# Mutating a minibinder against a Sphingobacterium lipocalin-like protein

The target was a lipocalin-like domain-containing protein from Sphingobacterium.

Target sequence: MHFYTVVMSLNLLISDYSNVQDLLKGKWMSQNPHPIKEINFSDGSFVHLKIESDNKVVGYHWKYRVSKVDQATRNIWINLFNKELFDNSMKNNCGSIKVHFLDSDRIEVLFTDEKNYKYEATVLRKENVPIYR

Starting binder, 73 residues: SEKEEARRLVRKFWKGKLSDEEYVRLAIILKRLIKKITNPDDIKNAKEILNAVLYYLEENEELKPKAEEIKKQ

All structures and outcomes here were computed by structure prediction, and no binding was measured.

## 1. Y23F and A52F

The binder's Tyr23, in helix 2, hydrogen-bonded to the target's His61, and Ala52, in helix 3, rested against the target's Phe46. There was reason to expect that Y23F with A52F weakened binding, so the starting design remained the current lead.

Lacking a hydroxyl, Phe23 only grazed His61. Phe52 reached Phe46 and His61, but the binder's Tyr55 left the target's Asn40. The lost hydrogen bond or crowding by the new ring could have been responsible.

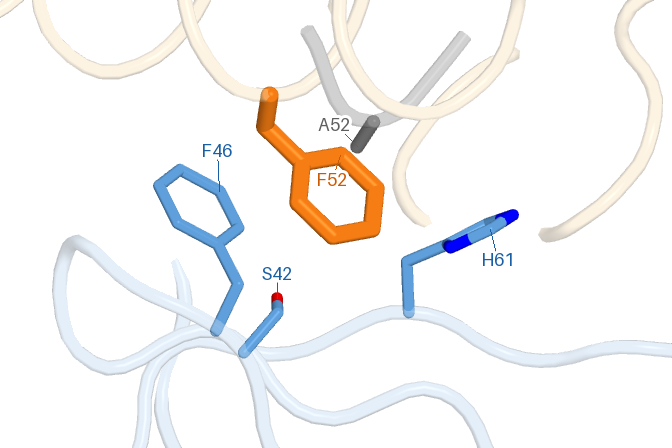
A52F near the target's Ser42, Phe46 and His61, with the old side chain gray, the new one orange and target residues blue. In every panel, a dashed line is a polar contact in that particular model; some don't hold up in repeat predictions, and the text doesn't count them.

## 2. W14Q and D41K

Trp14, in helix 1, lay against the target's Phe46, His61, Trp62 and Asn82 and hydrogen-bonded to its Lys83 backbone. Asp41, in helix 3, brushed the target's Asn88. The modeled complex suggested that W14Q with D41K tightened binding, and this mutant became the current lead.

Gln14 kept the Lys83 bond, nestled among His61, Asn82 and Lys83, and formed a backbone-to-backbone hydrogen bond with His61. Lys41 met Asn88. The binder's Leu30 and Ile49 reached the target's Leu85 and Phe46, respectively, while Leu33 left its Phe86. Replacing the bulky indole may have let the backbones approach, though neither mutation was tested alone.

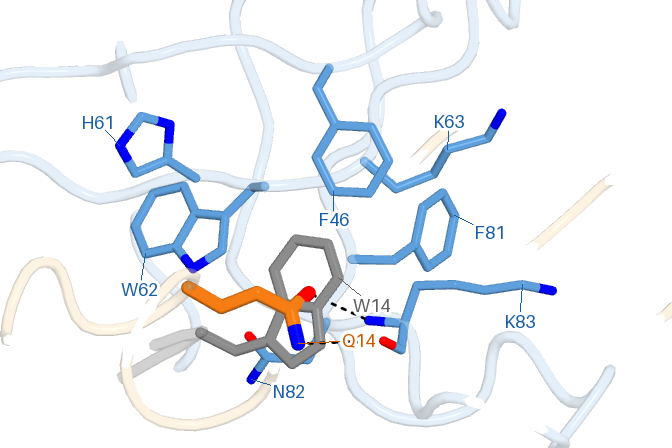
W14Q among the target's Phe46, His61, Trp62, Asn82 and Lys83.

## 3. E59N

Glu59, in helix 3, formed a salt bridge with the target's Lys27 and a hydrogen bond with its Asn40. With E59N, the predicted outcome for binding was an improvement, and the mutation was carried forward.

Asn59 made no lasting target contact, so the contacts did not explain the gain. Exposed salt bridges often contribute little because water competes for both charges.

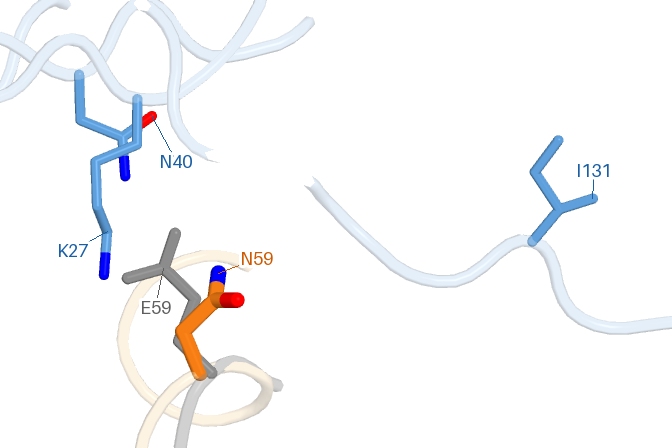
E59N near the target's Lys27, Asn40 and Ile131.

## 4. F13H and E48Q

Phe13, in helix 1, sat against the target's Phe46 and His61, and Glu48, in helix 3, formed a salt bridge with its Lys63. What F13H with E48Q produced was much weaker predicted binding, and both were dropped.

The mutant could not be placed reliably on the target. Making a hydrophobic ring polar or neutralizing the salt bridge might each have done harm.

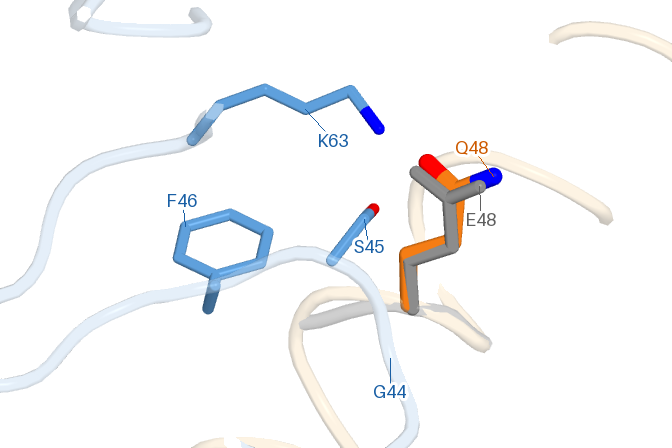
E48Q near the target's Phe46 and Lys63, with the mutant overlaid on the earlier design's pose.

## 5. E48D and Y56F

Glu48 paired with the target's Lys63, while Tyr56, also in helix 3, leaned on its His48 and His61. The modeled interaction of the E48D and Y56F mutant lost much of the current lead's strength, so the lead stayed.

Asp48 touched Phe46 but made no salt bridge, probably because it was too short. Phe56 only skimmed His61, so the missing hydroxyl may also have mattered.

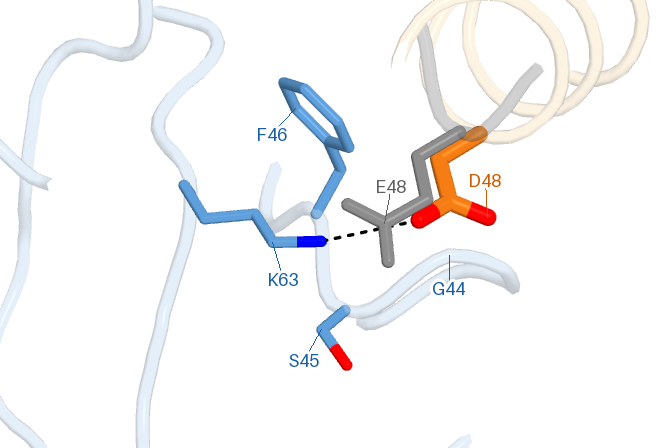
E48D beside the target's Gly44, Ser45, Phe46 and Lys63.

## 6. R7F and K15F

In helix 1, Arg7 lay on the target's Phe86, and Lys15 lightly touched its Val58, Gly59 and Tyr60. With R7F and K15F, predicted binding deteriorated relative to the current lead, and neither was kept.

Phe15 met Tyr60 and Asn82, and the binder's Asn45 gained a hydrogen bond to Lys83. However, Phe7 merely brushed Glu84 and Leu85, and the binder's Lys41 left Asn88. A rigid ring at position 7 may have followed the target's loop less well than a flexible chain.

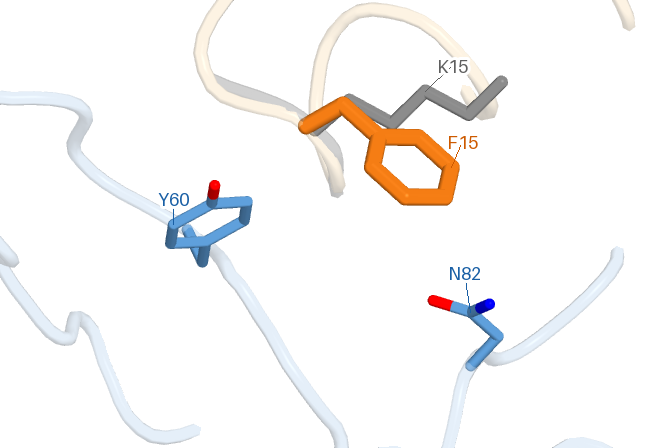
K15F beside the target's Tyr60 and Asn82.

## 7. K15P and Y55A

Lys15 skimmed the target's Val58 to Tyr60. Tyr55, in helix 3, hydrogen-bonded to the target's Asn40 and rested on Asn40 and Ser42. There was reason to expect far weaker binding from K15P with Y55A, and the pair was discarded.

Ala55 had no steady contact, and Pro15 grazed Gly59 and Tyr60. The binder's Tyr23 settled against His61, while Lys41 left Asn88. Losing the tyrosine was plausibly costly, and proline may have distorted the end of helix 1.

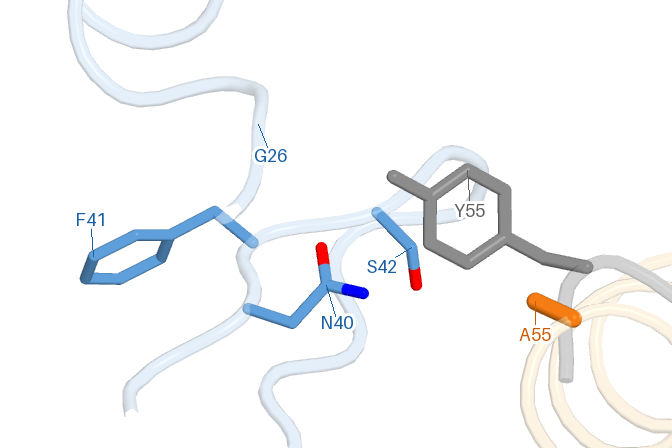
Y55A near the target's Gly26, Asn40, Phe41 and Ser42.

## 8. F13L and L30K

Phe13 contacted the target's Phe46 and His61, and Leu30, in helix 2, contacted its Leu85. Modeling suggested that F13L with L30K greatly loosened binding, leaving the current lead in place.

No trustworthy bound arrangement emerged. Leucine preserved hydrophobicity but not the flat ring, while lysine brought charge to a nonpolar contact. Either could have disrupted the fit.

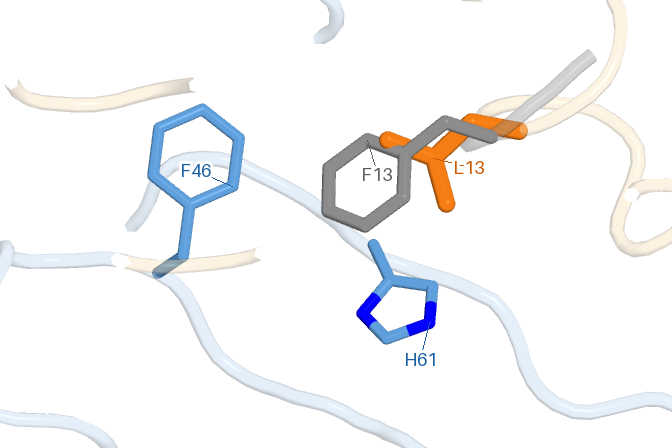
F13L near the target's Phe46 and His61, with the mutant superimposed on the earlier design's pose.

## 9. A6G and E58S

Ala6, in helix 1, had marginal contact with the target's Leu85, and Glu58, in helix 3, had no steady partner. The computed outcome of A6G with E58S was an improvement in binding, making this mutant the current lead.

Gly6 still only brushed Leu85, and Ser58 had no stable contact in this model. The contacts offered no explanation.

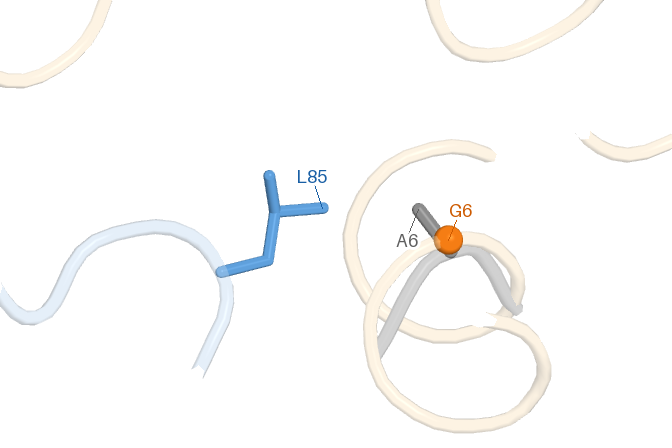
A6G beside the target's Leu85.

## 10. K3E and R7T

In helix 1, Lys3 lay against the target's Phe86, and Arg7 now covered both Leu85 and Phe86. K3E with R7T produced much weaker predicted binding and was set aside.

Glu3 still reached Phe86, but Thr7 hardly touched either residue. The binder's Leu33 lost contact with Phe86, while Asn45 gained a hydrogen bond to the Leu85 backbone. Threonine was probably too short, and the charge reversal at position 3 may have added to the loss.

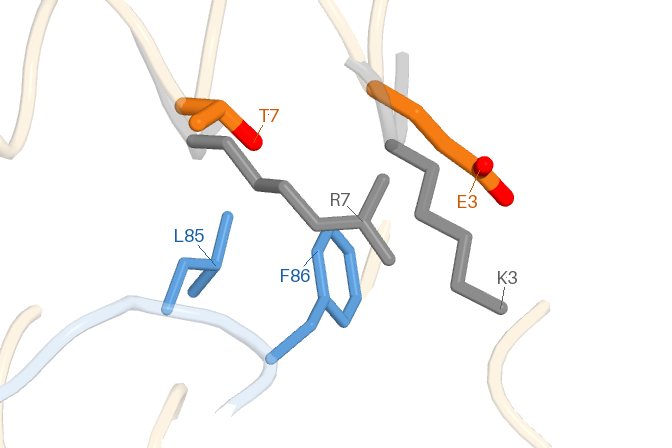
R7T and K3E beside the target's Leu85 and Phe86.

## 11. R11A and F13V

Arg11, in helix 1, lay along the target's Glu84 and formed a salt bridge with it, while Phe13 met Phe46 and His61. The predicted interaction of the R11A and F13V mutant lost considerable strength, and the current lead was retained.

Its position on the target was uncertain. This had happened with every Phe13 replacement, suggesting that the ring mattered, although each came with another mutation, here one removing a salt bridge.

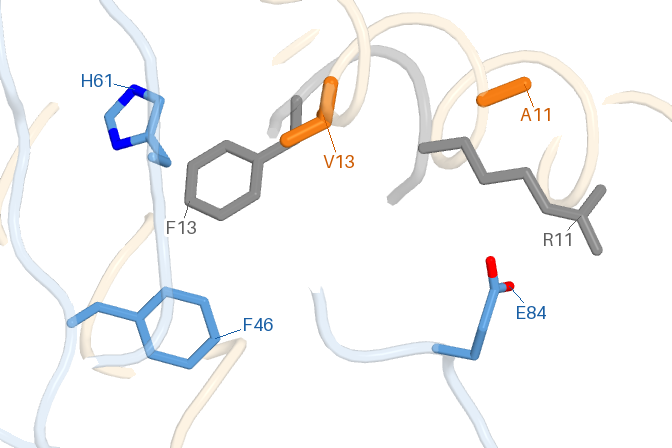
F13V and R11A near the target's Phe46, His61 and Glu84, with the mutant laid over the earlier design's pose.

## 12. R7K and K64R

Arg7 lay across the target's Leu85 and Phe86, while Lys64, in helix 4, had no consistent contact. With R7K and K64R, predicted binding improved, and both entered the current lead.

Lys7 preserved the Leu85 and Phe86 contacts, and Arg64 reached the target's Tyr132. Arginine's flat guanidinium group suits aromatic rings, so this contact was a plausible, though not isolated, source of the gain.

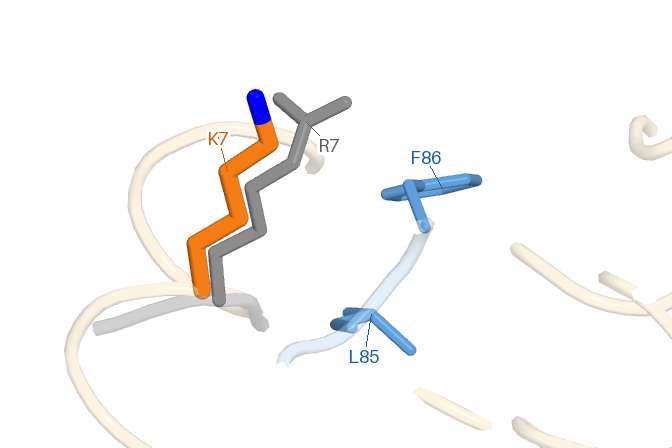
R7K against the target's Leu85 and Phe86.

## 13. K41Q

By now, Lys41 only grazed the target's Asn88. There was reason to expect that K41Q left binding about as strong as before, and the current lead kept lysine.

Gln41 made fuller contact with Asn88 to no evident benefit, suggesting that this position did not need a positive charge.

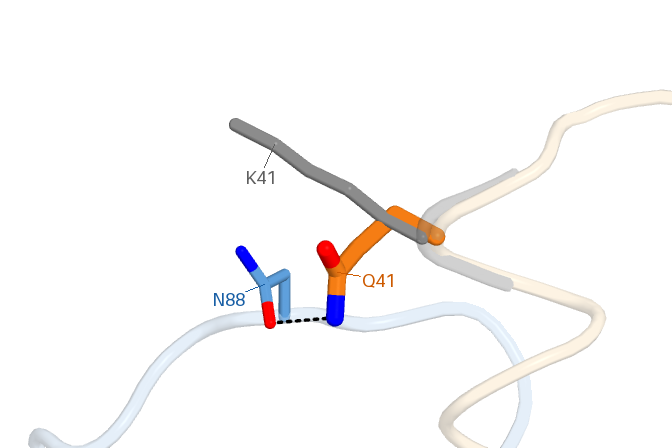
K41Q beside the target's Asn88.

## 14. S58E and R64K

In the current lead, Ser58 and Arg64 both touched the target's Tyr132. The modeled complex suggested that S58E with R64K, restoring the starting residues, loosened binding. Neither reversal was kept.

Glu58 and Lys64 both lacked steady contacts. This supported a role for the Tyr132 patch without showing which binder position mattered more.

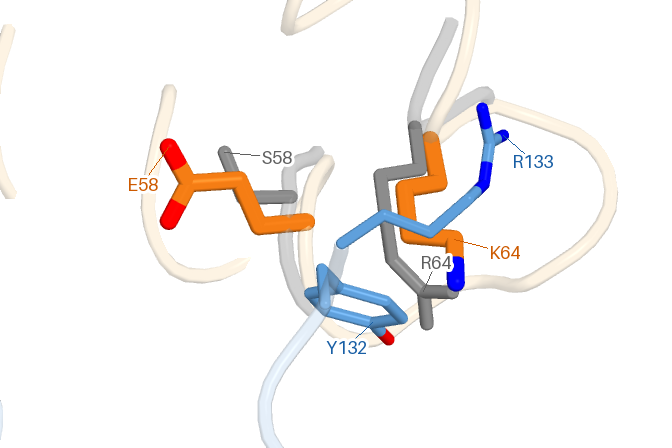
S58E and R64K near the target's Tyr132 and Arg133.

## 15. K3L and A52G

Lys3 rested on the target's Phe86, and Ala52 on its Phe46. For K3L with A52G, the predicted outcome was a steep decline in binding, so both were rejected.

Leu3 maintained its contact and the binder's Glu48 reached Gly44, but Gly52 lost Phe46. Glycine removed a methyl group and may have destabilized helix 3. Together with the earlier A52F mutant, this hinted that alanine was a suitable size.

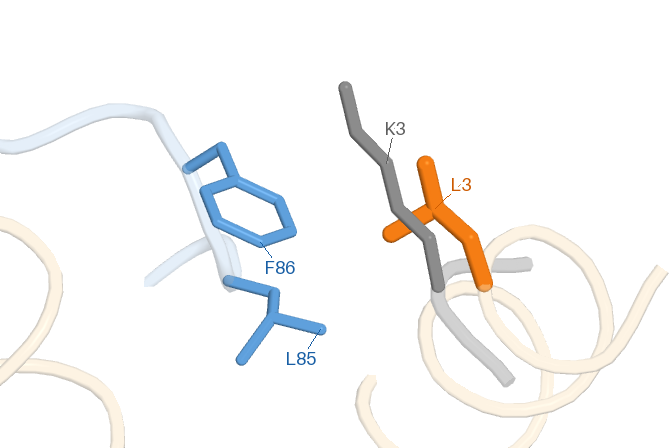
K3L beside the target's Leu85 and Phe86.

## 16. G16Q and S58N

Gly16, in the loop after helix 1, brushed the target's Val58 and Gly59, while Ser58 touched its Tyr132. G16Q with S58N produced far weaker modeled binding, and the current lead stood.

Gln16 contacted His48, Gly59 and His61, hydrogen-bonding to His48 and the Gly59 backbone, while Asn58 lost Tyr132. That loss, or strain in a turn that favored glycine, may have outweighed the new bonds.

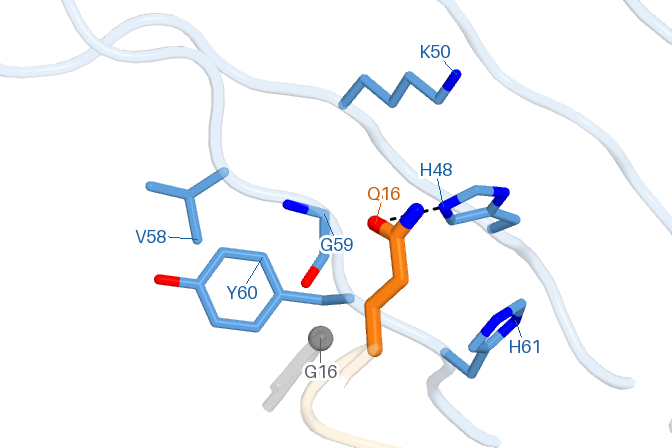
G16Q among the target's His48, Gly59, Tyr60 and His61.

## 17. K7R and Y56H

Lys7 spanned the target's Leu85 and Phe86, and Tyr56 spanned its His48 and His61. The predicted interaction of the K7R and Y56H mutant lost strength against the current lead, which was kept.

Arg7 held the same contacts, whereas His56 retained only His61. As with Y56F, the His48 contact disappeared, suggesting that tyrosine's full reach was useful, though a cost from K7R could not be excluded.

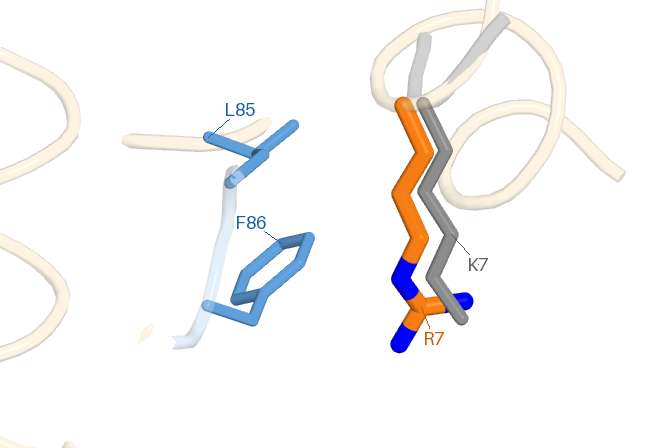
K7R against the target's Leu85 and Phe86.

## 18. Q14Y and A46M

Gln14 sat among the target's His61, Asn82 and Lys83, hydrogen-bonding to the His61 and Lys83 backbones. Ala46, in helix 3, skimmed its Leu85. With Q14Y and A46M, predicted binding persisted essentially unchanged, and neither was adopted.

Tyr14 kept those hydrogen bonds and reached Phe46 and Trp62, and Met46 met Phe86. Meanwhile, the binder's Ile49 left Phe46 and Tyr56 left His61, so gains and losses may have canceled.

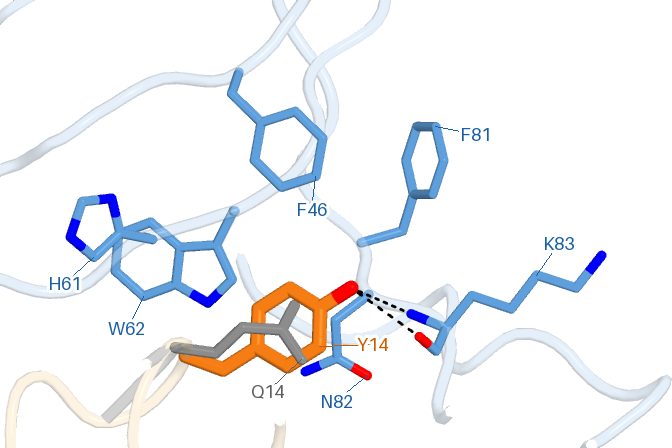
Q14Y among the target's Phe46, His61, Trp62, Asn82 and Lys83.

## The final design

The best design was mutant 12, carrying A6G, R7K, W14Q, D41K, E58S, E59N and K64R. It was predicted to bind far better than the start, with a confidently modeled interface.

Final sequence: SEKEEGKRLVRKFQKGKLSDEEYVRLAIILKRLIKKITNPKDIKNAKEILNAVLYYLSNNEELRPKAEEIKKQ

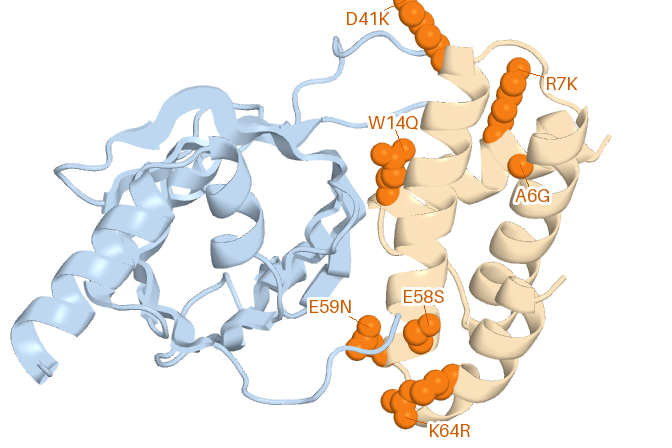
The final complex, with the target pale blue, the binder pale orange and side chains that differ from the start as orange spheres.

## What the predictions favor

At the target's Phe46 and His61, the predictions favored the binder's aromatic Phe13, small Ala52 and hydrophobic Ile49, with tyrosines at 23 and 56. Glutamine or tyrosine at binder position 14 accommodated hydrogen bonds to the His61 and Lys83 backbones.

The target's Leu85 and Phe86 suited nonpolar cover from Val10, Leu30, Ile37 and the long stems of Lys3 and Lys7. Favored polar pairings joined the binder's Arg11 to Glu84, Glu48 to Lys63 and Tyr55 to Asn40. Ser58 and Arg64 extended the interface to the target's Tyr132.

The predictions argued against replacing Phe13 or Gly16, shortening or neutralizing Glu48, short or rigid residues at 7, proline at 15, charge at 30, and glycine or phenylalanine at 52. These lessons came from paired mutations and remained inferences. The only gain traced to a single mutation favored asparagine over glutamate at binder position 59, even at the cost of a salt bridge.